Side-chain replacements in an antibody Fv against a HigB family toxin

The target is a type II toxin-antitoxin system HigB family toxin from Comamonadaceae: MLLLGKLRLDVFVQENEDARAPIGAWRMEAEEAQWTGPVEVRASFVDAVIEGGQILFTMNRIYKLKVKAEYRGGVLLVERVWKQVGQTSARARARSKA

The starting Fv, numbered sequentially along each chain, is: VH: EVQLVQSGAEVKKPGESLKISCKASGYSDTNYYIGWVRQMPGKGLEWMGIIYLGKGTTRYSPSFQGQVTISADKSISTAYLQWSSLKASDTAMYYCARALPGPFYFDYWGQGTLVTVSS VL: DIQMTQSPSSLSASVGDRVTITCQASQDVYSLLNWYQQKPGKAPKLLIYDATSLQTGVPSRFSGSGSGTDFTLTISSLQPEDIATYYCQQDYLIFLWTFGQGTKVEIK

Computed backbone of the complex, before any changes:
């Protein structure tokens, strides 16, 4: 697949070094893949949540990657990447009470 | 809770230098960005630039590249916005705002610093 | 640059009215559109992210919709405390963020 929005991944990994390996592995798999629909995506990523053209990948149980797939054109767009944490996560709100 | 506290209002003359500050509290690490947003009197919001507190890496809006300097002192969780030579057109409210790596939306904002530049 | 155009520039409505604000991007920003609320004399506040997701603490009367180039912010029942200027902002092009010009909402 042709991967668009890669800058968002590069910046995220620079700031979350422990995400480098799992995001790197995801990227290699996705760029080498020729996914034509959800069945092929789940064959590679069994836990992927797919709704319409939107795919949510989870890596290391804490990294979330939201991707929009255009299967006919062979294109993936990285929309959002984040670290999923508890309700009192490293987000500034959770730290104000420590 | 996260708080961004900005330095007080400034009244300046054209050609003077200025450095305003944004101090973040409620954090235990430096894994966040502080962005600067200009709001000219009666106008909308304009993103000026951003700094990553963890590494000091800066990015500027093309409209503000070379016009201002953004810096930080991570030891005191403080970001700065700086002019070497103010113009009357720099009269505006200046906000700082926090963004987390990945999402990048501005989820917490400082109270603003009013800068008035007049002859 | 991606230009963001809001409509209307201002509106006046009664308490309890349904208010609709639109935002149009000059190119596809997919779902990567945020809404901010700025009450008079206050700093902006994140209201909605990713077109439809409510930020923590935002009342359920606020909702966002749309994708691509056309987006809508809806207030289902306008309250007095909703007097503000509302801004859309694309974050598809990170480090090239742009805001709409704002929509001022007032009570009749």
């Amino acid at each position: 697949m042709l991967l668009l929005g890669k800058l968002r991944l590069d910046v995220f990994v620079q700031e979350n070094e422990d995400a480098r390996a799992p995001i790197g592995a995801w990227r290699m798999e996705a760029e080498e893949a020729q996914w034509t629909g959800p069945v092929e995506v789940r064959a590679s990523f069994v836990d992927a949540v797919i709704e319409g053209g939107q795919i949510l990948f989870t890596m290391n149980r804490i990294y979330k990657l939201k991707v929009k797939a255009e299967y006919r054109g062979g294109v993936l767009l990285v929309e959002r990447v984040w670290k999923q944490v508890g309700q009192t996560s490293a987000r500034a709100r959770a730290r104000s009470k420590a | 809770e996260v708080q961004l506290v900005q330095s007080g209002a400034e009244v300046k003359k054209p050609g003077e230098s200025l450095k305003i500050s944004c101090k973040a509290s409620g954090y235990s690490d430096t894994n966040y960005y502080i962005g600067w947003v200009r709001q000219m009197p009666g106008k909308g919001l304009e993103w000026m630039g951003i700094i990553y507190l963890g590494k000091g890496t800066t990015r500027y809006s093309p409209s503000f590249q070379g016009q201002v300097t953004i810096s930080a002192d991570k030891s005191i969780s403080t970001a700065y916005l700086q002019w070497s030579s103010l113009k009357a057109s720099d009269t505006a409210m200046y906000y700082c705002a926090r963004a987390l790596p990945g999402p990048f939306y501005f989820d917490y904002w400082g109270q603003g610093t009013l800068v008035t530049v007049s002859s | 640059d991606i230009q963001m155009t809001q409509s209307p520039s201002s509106l006046s409505a009664s308490v309890g009215d349904r208010v609709t604000i639109t935002c149009q991007a000059s190119q596809d920003v997919y779902s990567l559109l945020n809404w901010y609320q700025q009450k008079p004399g206050k700093a902006p506040k994140l209201l909605i992210y990713d077109a439809t997701s409510l930020q923590t603490g935002v009342p359920s009367r606020f909702s966002g919709s749309g994708s691509g180039t056309d987006f809508t912010l809806t207030i289902s029942s306008l309250q007095p405390e909703d007097i503000a200027t509302y801004y859309c902002q694309q974050d598809y092009l990170i480090f090239l963020w742009t805001f709409g010009q704002g929509t001022k909402v007032e009570i009749k």

Every structure and binding effect described here is computed rather than measured.

Problem 1. What follows from changing VH Lys55 to Asp in CDR-H2?

Solution. The result is a predicted loss. Lysine hydrogen-bonds to the backbone of target Gln14, whereas the aspartate variant cannot be placed reliably on the target. A short acidic side chain probably cannot supply that bond. The starting design remains the parent, the best design so far.

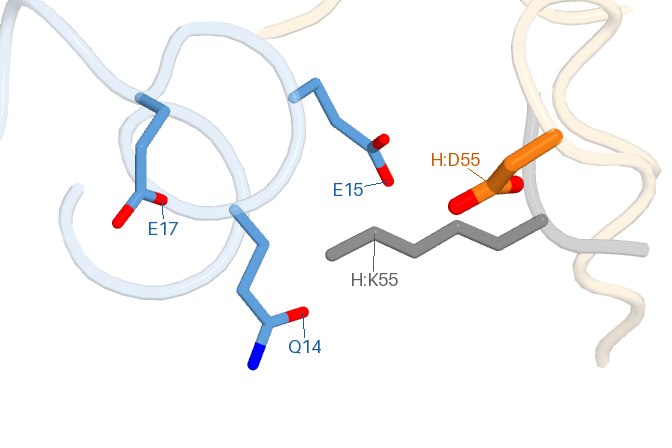
VH Lys55 to Asp near target Gln14, Glu15 and Glu17, with the old side chain gray, the new one orange and target residues blue. Dashes in these pictures mark polar contacts in a single prediction; some don't hold up in repeat predictions, and the text doesn't count them.

Problem 2. How does VH Asp29 to Gln, in CDR-H1, fare?

Solution. It is expected to reduce affinity and is dropped. Aspartate has no consistent target contact, yet glutamine leaves the binding arrangement uncertain. The contacts do not explain why.

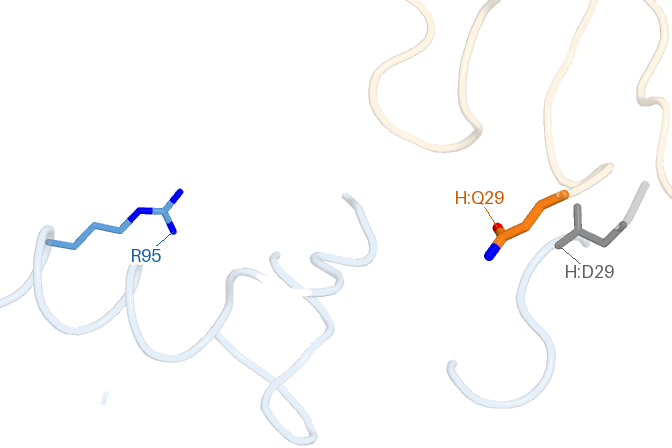
VH Asp29 to Gln, with target Arg95.

Problem 3. In CDR-L1, what does VL Tyr30 to Phe do?

Solution. Predicted affinity is about unchanged, so the parent stays. Both rings rest against target Leu77, suggesting that the hydroxyl is dispensable. Elsewhere, VH Tyr52 gains a hydrogen bond to the backbone of target Glu15, while VL Ser31 loses one to target Glu79.

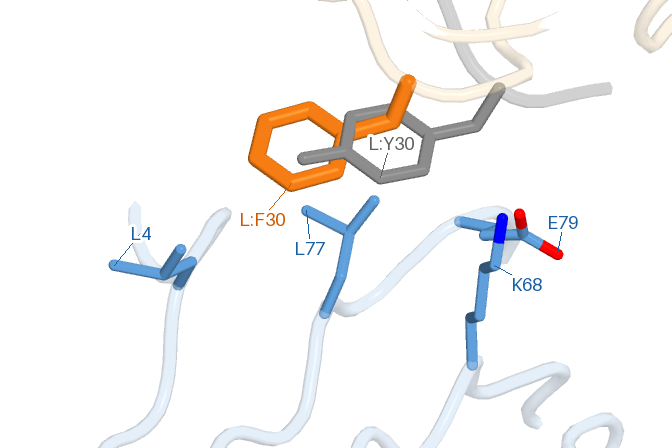
VL Tyr30 to Phe, with target Leu4, Lys68, Leu77 and Glu79.

Problem 4. What about VL Tyr30 to Trp?

Solution. This step brings a predicted gain and becomes the parent. Tryptophan keeps the contact with target Leu77 and also reaches target Lys68 and Val75. The binder shifts, and VL Ser31 loses its hydrogen bond to target Glu79. The larger ring plausibly compensates by covering more nonpolar surface.

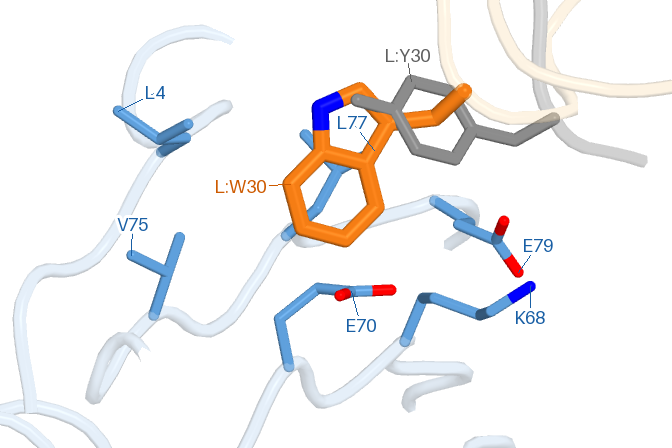
VL Tyr30 to Trp, with target Lys68, Val75 and Leu77.

Problem 5. What is the effect of VH Pro101 to Ser in CDR-H3?

Solution. Serine is expected to enhance affinity and is carried forward. Proline only lies against target Glu15, whereas serine hydrogen-bonds to it. A small donor seems to suit this acidic neighbor.

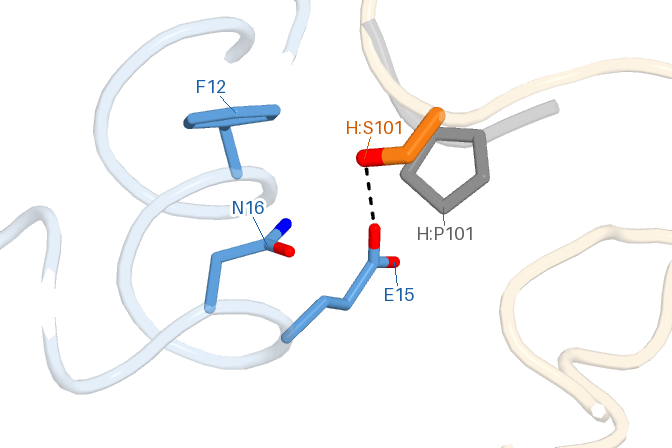
VH Pro101 to Ser, with target Phe12, Glu15 and Asn16.

Problem 6. Does the framework replacement VL Tyr49 to His matter?

Solution. The prediction is essentially neutral, and tyrosine stays. It only grazes target Arg80, and histidine makes no lasting contact, so there appears to be little to lose.

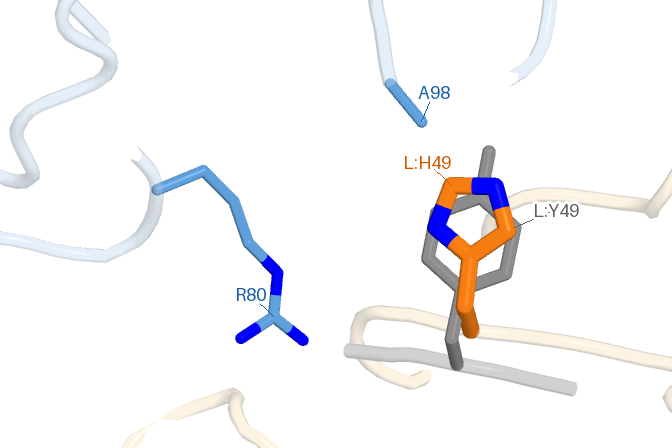
VL Tyr49 to His, with target Arg80 and Ala98.

Problem 7. In CDR-H2, what comes of VH Tyr52 to Glu?

Solution. A large predicted loss rules it out. Both residues lie against target Glu15, but glutamate brings a second negative charge close to it, probably causing repulsion. Hydrogen bonds also disappear between VH Ser101 and target Glu15, and between the VH Gly102 backbone and target Arg8.

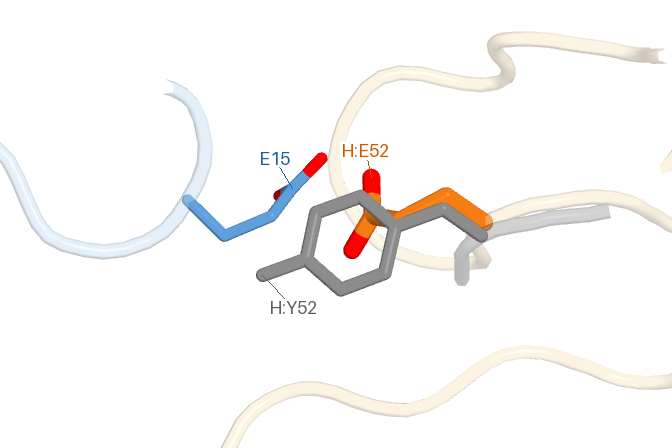
VH Tyr52 to Glu, with target Glu15.

Problem 8. How does VL Trp30 to Met compare with the parent?

Solution. It is expected to reduce affinity, so tryptophan stays. In the parent, the ring spans target Leu4, Lys68, Glu70, Val75 and Leu77, while methionine meets only target Leu77 and Glu79. The binder shifts, gaining contacts with target Glu15, Asn16 and Trp82 but losing others with Arg8, Val11 and Leu77. A flexible chain seems a poor substitute for a broad ring on this patch.

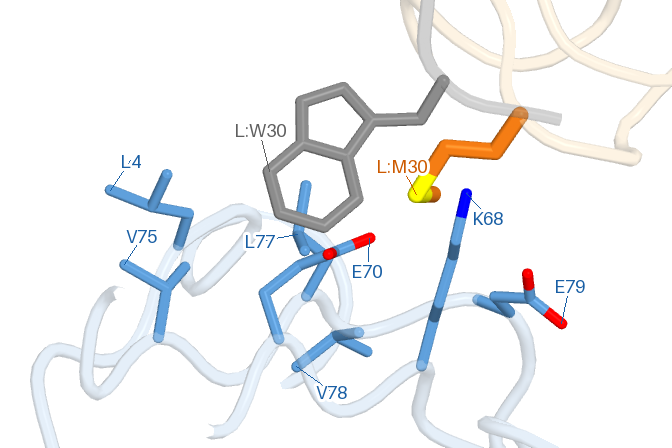
VL Trp30 to Met, with target Leu4, Lys68, Glu70, Val75, Leu77 and Glu79.

Problem 9. What happens with VH Pro103 to Leu in CDR-H3?

Solution. A predicted gain makes this the new parent. Proline's backbone hydrogen-bonds to target Arg8. Leucine's bonds to target Arg80 instead, and the residue nestles against target Arg80 and Trp82.

As the binder moves, VH Tyr52 and Ser101 gain hydrogen bonds to the target's Glu15 backbone and Asn16, respectively, and VL Leu32 meets target Arg80. Contacts lapse between VH Gly102 and target Arg8, VH Phe104 and target Val11, and VL Trp30 and target Val75. The benefit may reflect both leucine's nonpolar packing and this rearrangement.

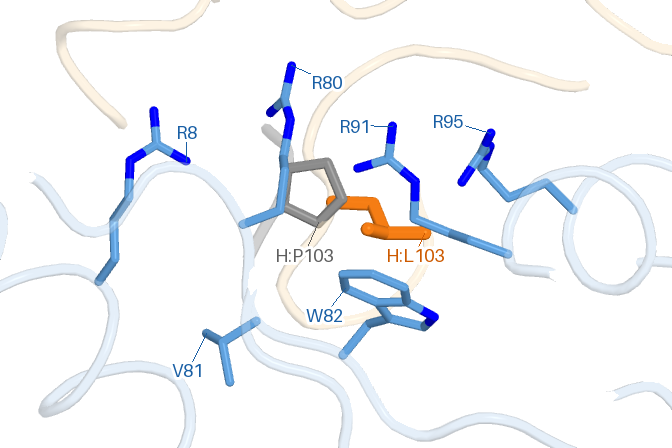
VH Pro103 to Leu, with target Arg8, Arg80 and Trp82.

Problem 10. What does VH Leu53 to Met do in CDR-H2?

Solution. Predicted binding stays level, and the parent is kept. Neither side chain engages the target consistently, which fits the result.

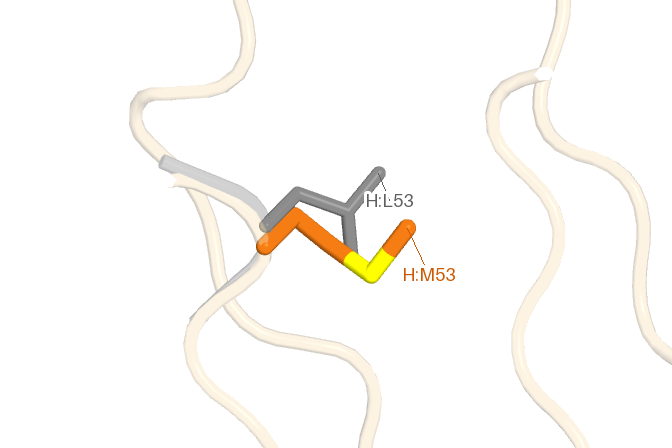
VH Leu53 to Met, with no target residue near enough to show.

Problem 11. How does VH Tyr52 to Phe fare?

Solution. Little change in affinity is expected, and tyrosine is retained. Phenylalanine still rests on target Glu15 but gives up the hydrogen bond to its backbone, so the uncharged ring appears to matter more than the hydroxyl. VL Trp30 regains target Val75, while VL Leu32 loses target Arg80.

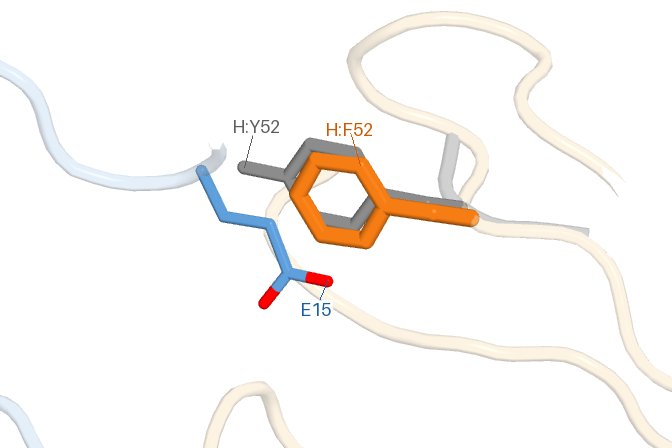
VH Tyr52 to Phe, with target Glu15.

Problem 12. Back in the framework, what follows from VL Tyr49 to Phe?

Solution. This step is predicted to be neutral and is not adopted. Tyrosine has no stable target contact in this parent, and neither does phenylalanine. Again VL Trp30 picks up target Val75 as VL Leu32 leaves target Arg80.

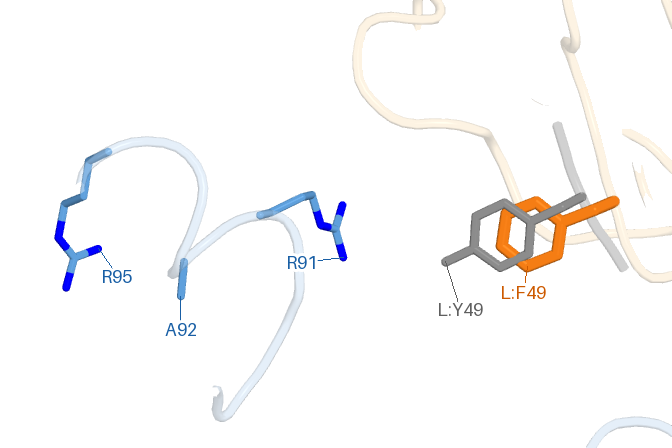
VL Tyr49 to Phe, with target Arg91, Ala92 and Arg95.

Problem 13. What is the effect of VL Asp50 to Phe in CDR-L2?

Solution. The replacement is expected to reduce affinity sharply and is discarded. Aspartate forms salt bridges with target Lys66 and Arg80. Phenylalanine lies against target Glu79 and Arg80 but offers no charge. Target Arg80 also loses its salt bridge with VL Asp91 and its packing with VH Tyr105 and VL Leu32. Charge pairing probably holds this cluster together.

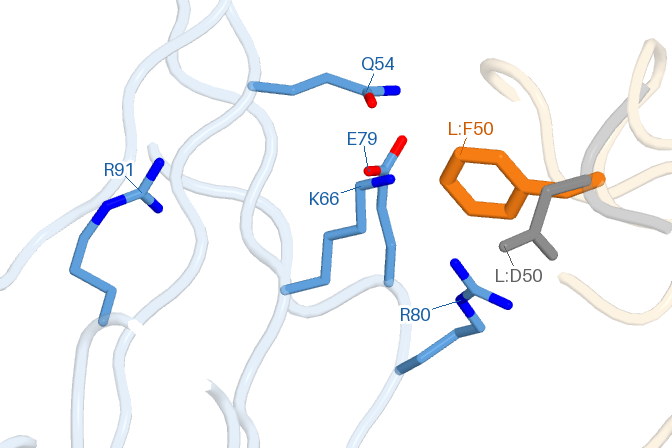
VL Asp50 to Phe, with target Lys66, Glu79 and Arg80.

Problem 14. What comes of VH Tyr52 to Asp?

Solution. The predicted loss is large, and the parent stands. Tyrosine's packing and backbone hydrogen bond at target Glu15 give way to a close approach of negative charges. VH Asn31 trades its bond with target Asn16 for one with the Glu15 backbone. New contacts from VH Asp29 to target Val85 and VL Trp30 to target Val75 do not compensate. Both acids fare badly where phenylalanine is tolerated, which points to repulsion.

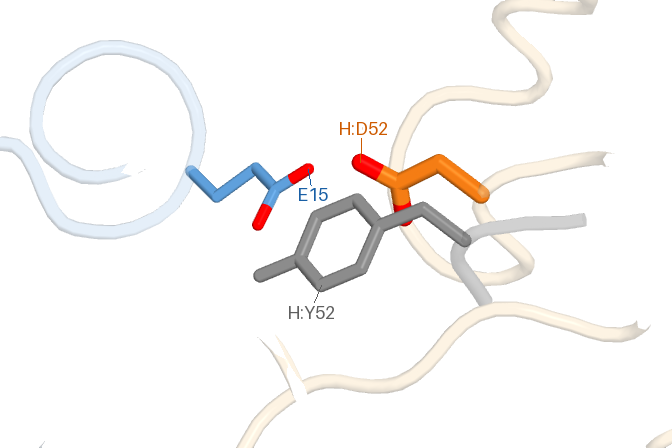
VH Tyr52 to Asp, with target Glu15.

Problem 15. In CDR-H3, what does VH Tyr105 to Phe do?

Solution. Computed affinity hardly moves, so tyrosine stays. Either ring lies against target Arg80, suggesting that the hydroxyl adds little. VL Trp30 gains target Val75, and VL Leu32 parts from target Arg80.

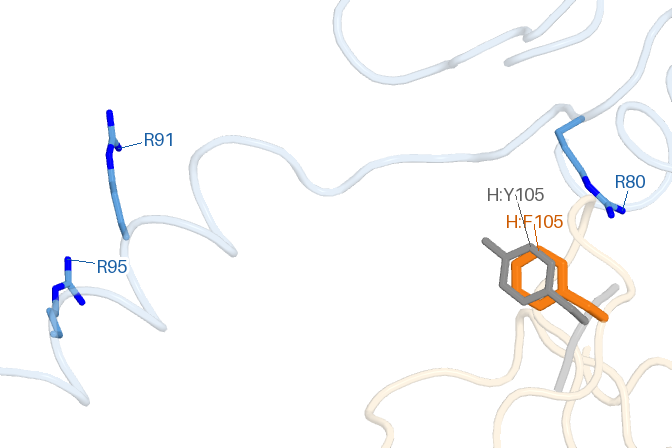
VH Tyr105 to Phe, with target Arg80, Arg91 and Arg95.

Problem 16. How does VL Trp97 to Pro, in CDR-L3, compare with the parent?

Solution. It is expected to enhance affinity and is carried forward. Neither residue touches the target consistently, although VL Leu32 gains a contact with target Arg8. Proline may alter the loop's shape, but direct contacts do not explain the result.

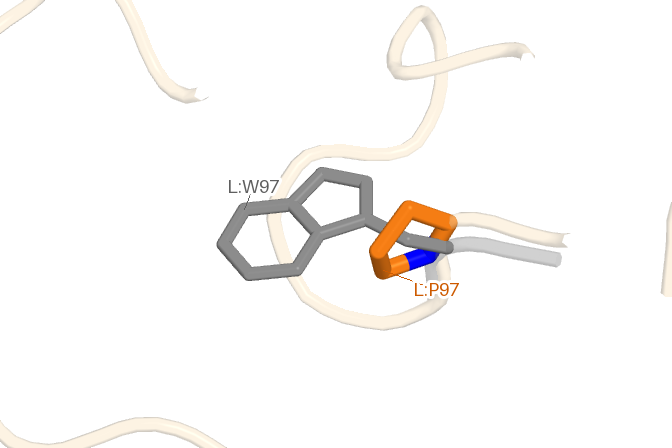
VL Trp97 to Pro, with no target residue near enough to show.

Problem 17. What happens with VH Gly102 to Leu in CDR-H3?

Solution. This gives a large predicted loss, and glycine is kept. Glycine brushes target Arg8, Phe12, Glu15, Arg80 and Val81, while leucine yields no dependable model of the complex. There is probably no room for a bulky side chain, or the loop may need glycine's flexibility.

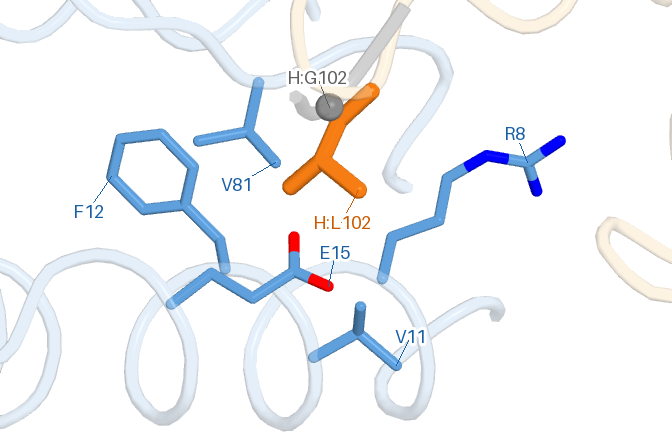
VH Gly102 to Leu, with target Arg8, Val11, Phe12, Glu15 and Val81.

The best design combines VH Pro101 to Ser, VH Pro103 to Leu, VL Tyr30 to Trp and VL Trp97 to Pro. It shows a large predicted gain over the start, with a confidently modelled interface.

Its sequence is: VH: EVQLVQSGAEVKKPGESLKISCKASGYSDTNYYIGWVRQMPGKGLEWMGIIYLGKGTTRYSPSFQGQVTISADKSISTAYLQWSSLKASDTAMYYCARALSGLFYFDYWGQGTLVTVSS VL: DIQMTQSPSSLSASVGDRVTITCQASQDVWSLLNWYQQKPGKAPKLLIYDATSLQTGVPSRFSGSGSGTDFTLTISSLQPEDIATYYCQQDYLIFLPTFGQGTKVEIK

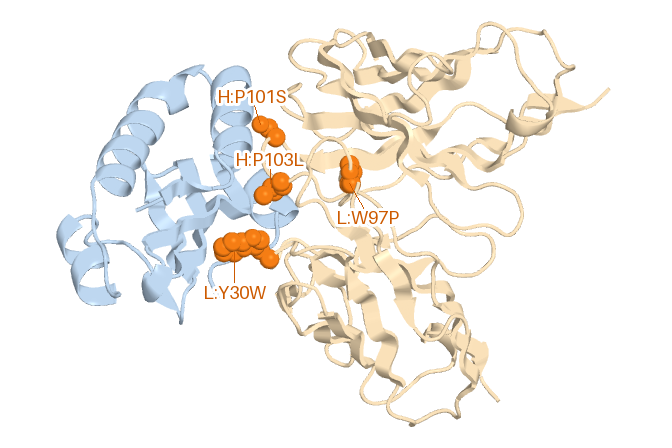
The final complex, with the target pale blue, the binder pale orange and side chains that differ from the start as orange spheres.

The predictions favor a binder that meets target Glu15 and Asn16 with uncharged rings and hydrogen-bond donors: an aromatic residue at VH 52 and serine at VH 101, supported by VH Asn31 and Tyr33. Nearby, VH Lys55 bonds to the backbone of target Gln14. Acidic side chains belong opposite the target's basic residues, with VL Asp50 pairing with Lys66 and Arg80, and VL Asp91, never varied here, with Arg8 and Arg80.

For packing, the predictions favor tryptophan at VL 30 over target Lys68 and Leu77, leucine at VH 103 against target Arg80 and Trp82, and either tyrosine or phenylalanine at VH 105. Proline is preferred at VL 97, apparently for indirect reasons, while the replacements tried at VL 49 and VH 53 make little difference. The changes to avoid are an acid at VH 52 or 55, glutamine at VH 29, a nonpolar ring in place of VL Asp50, and bulk at VH Gly102.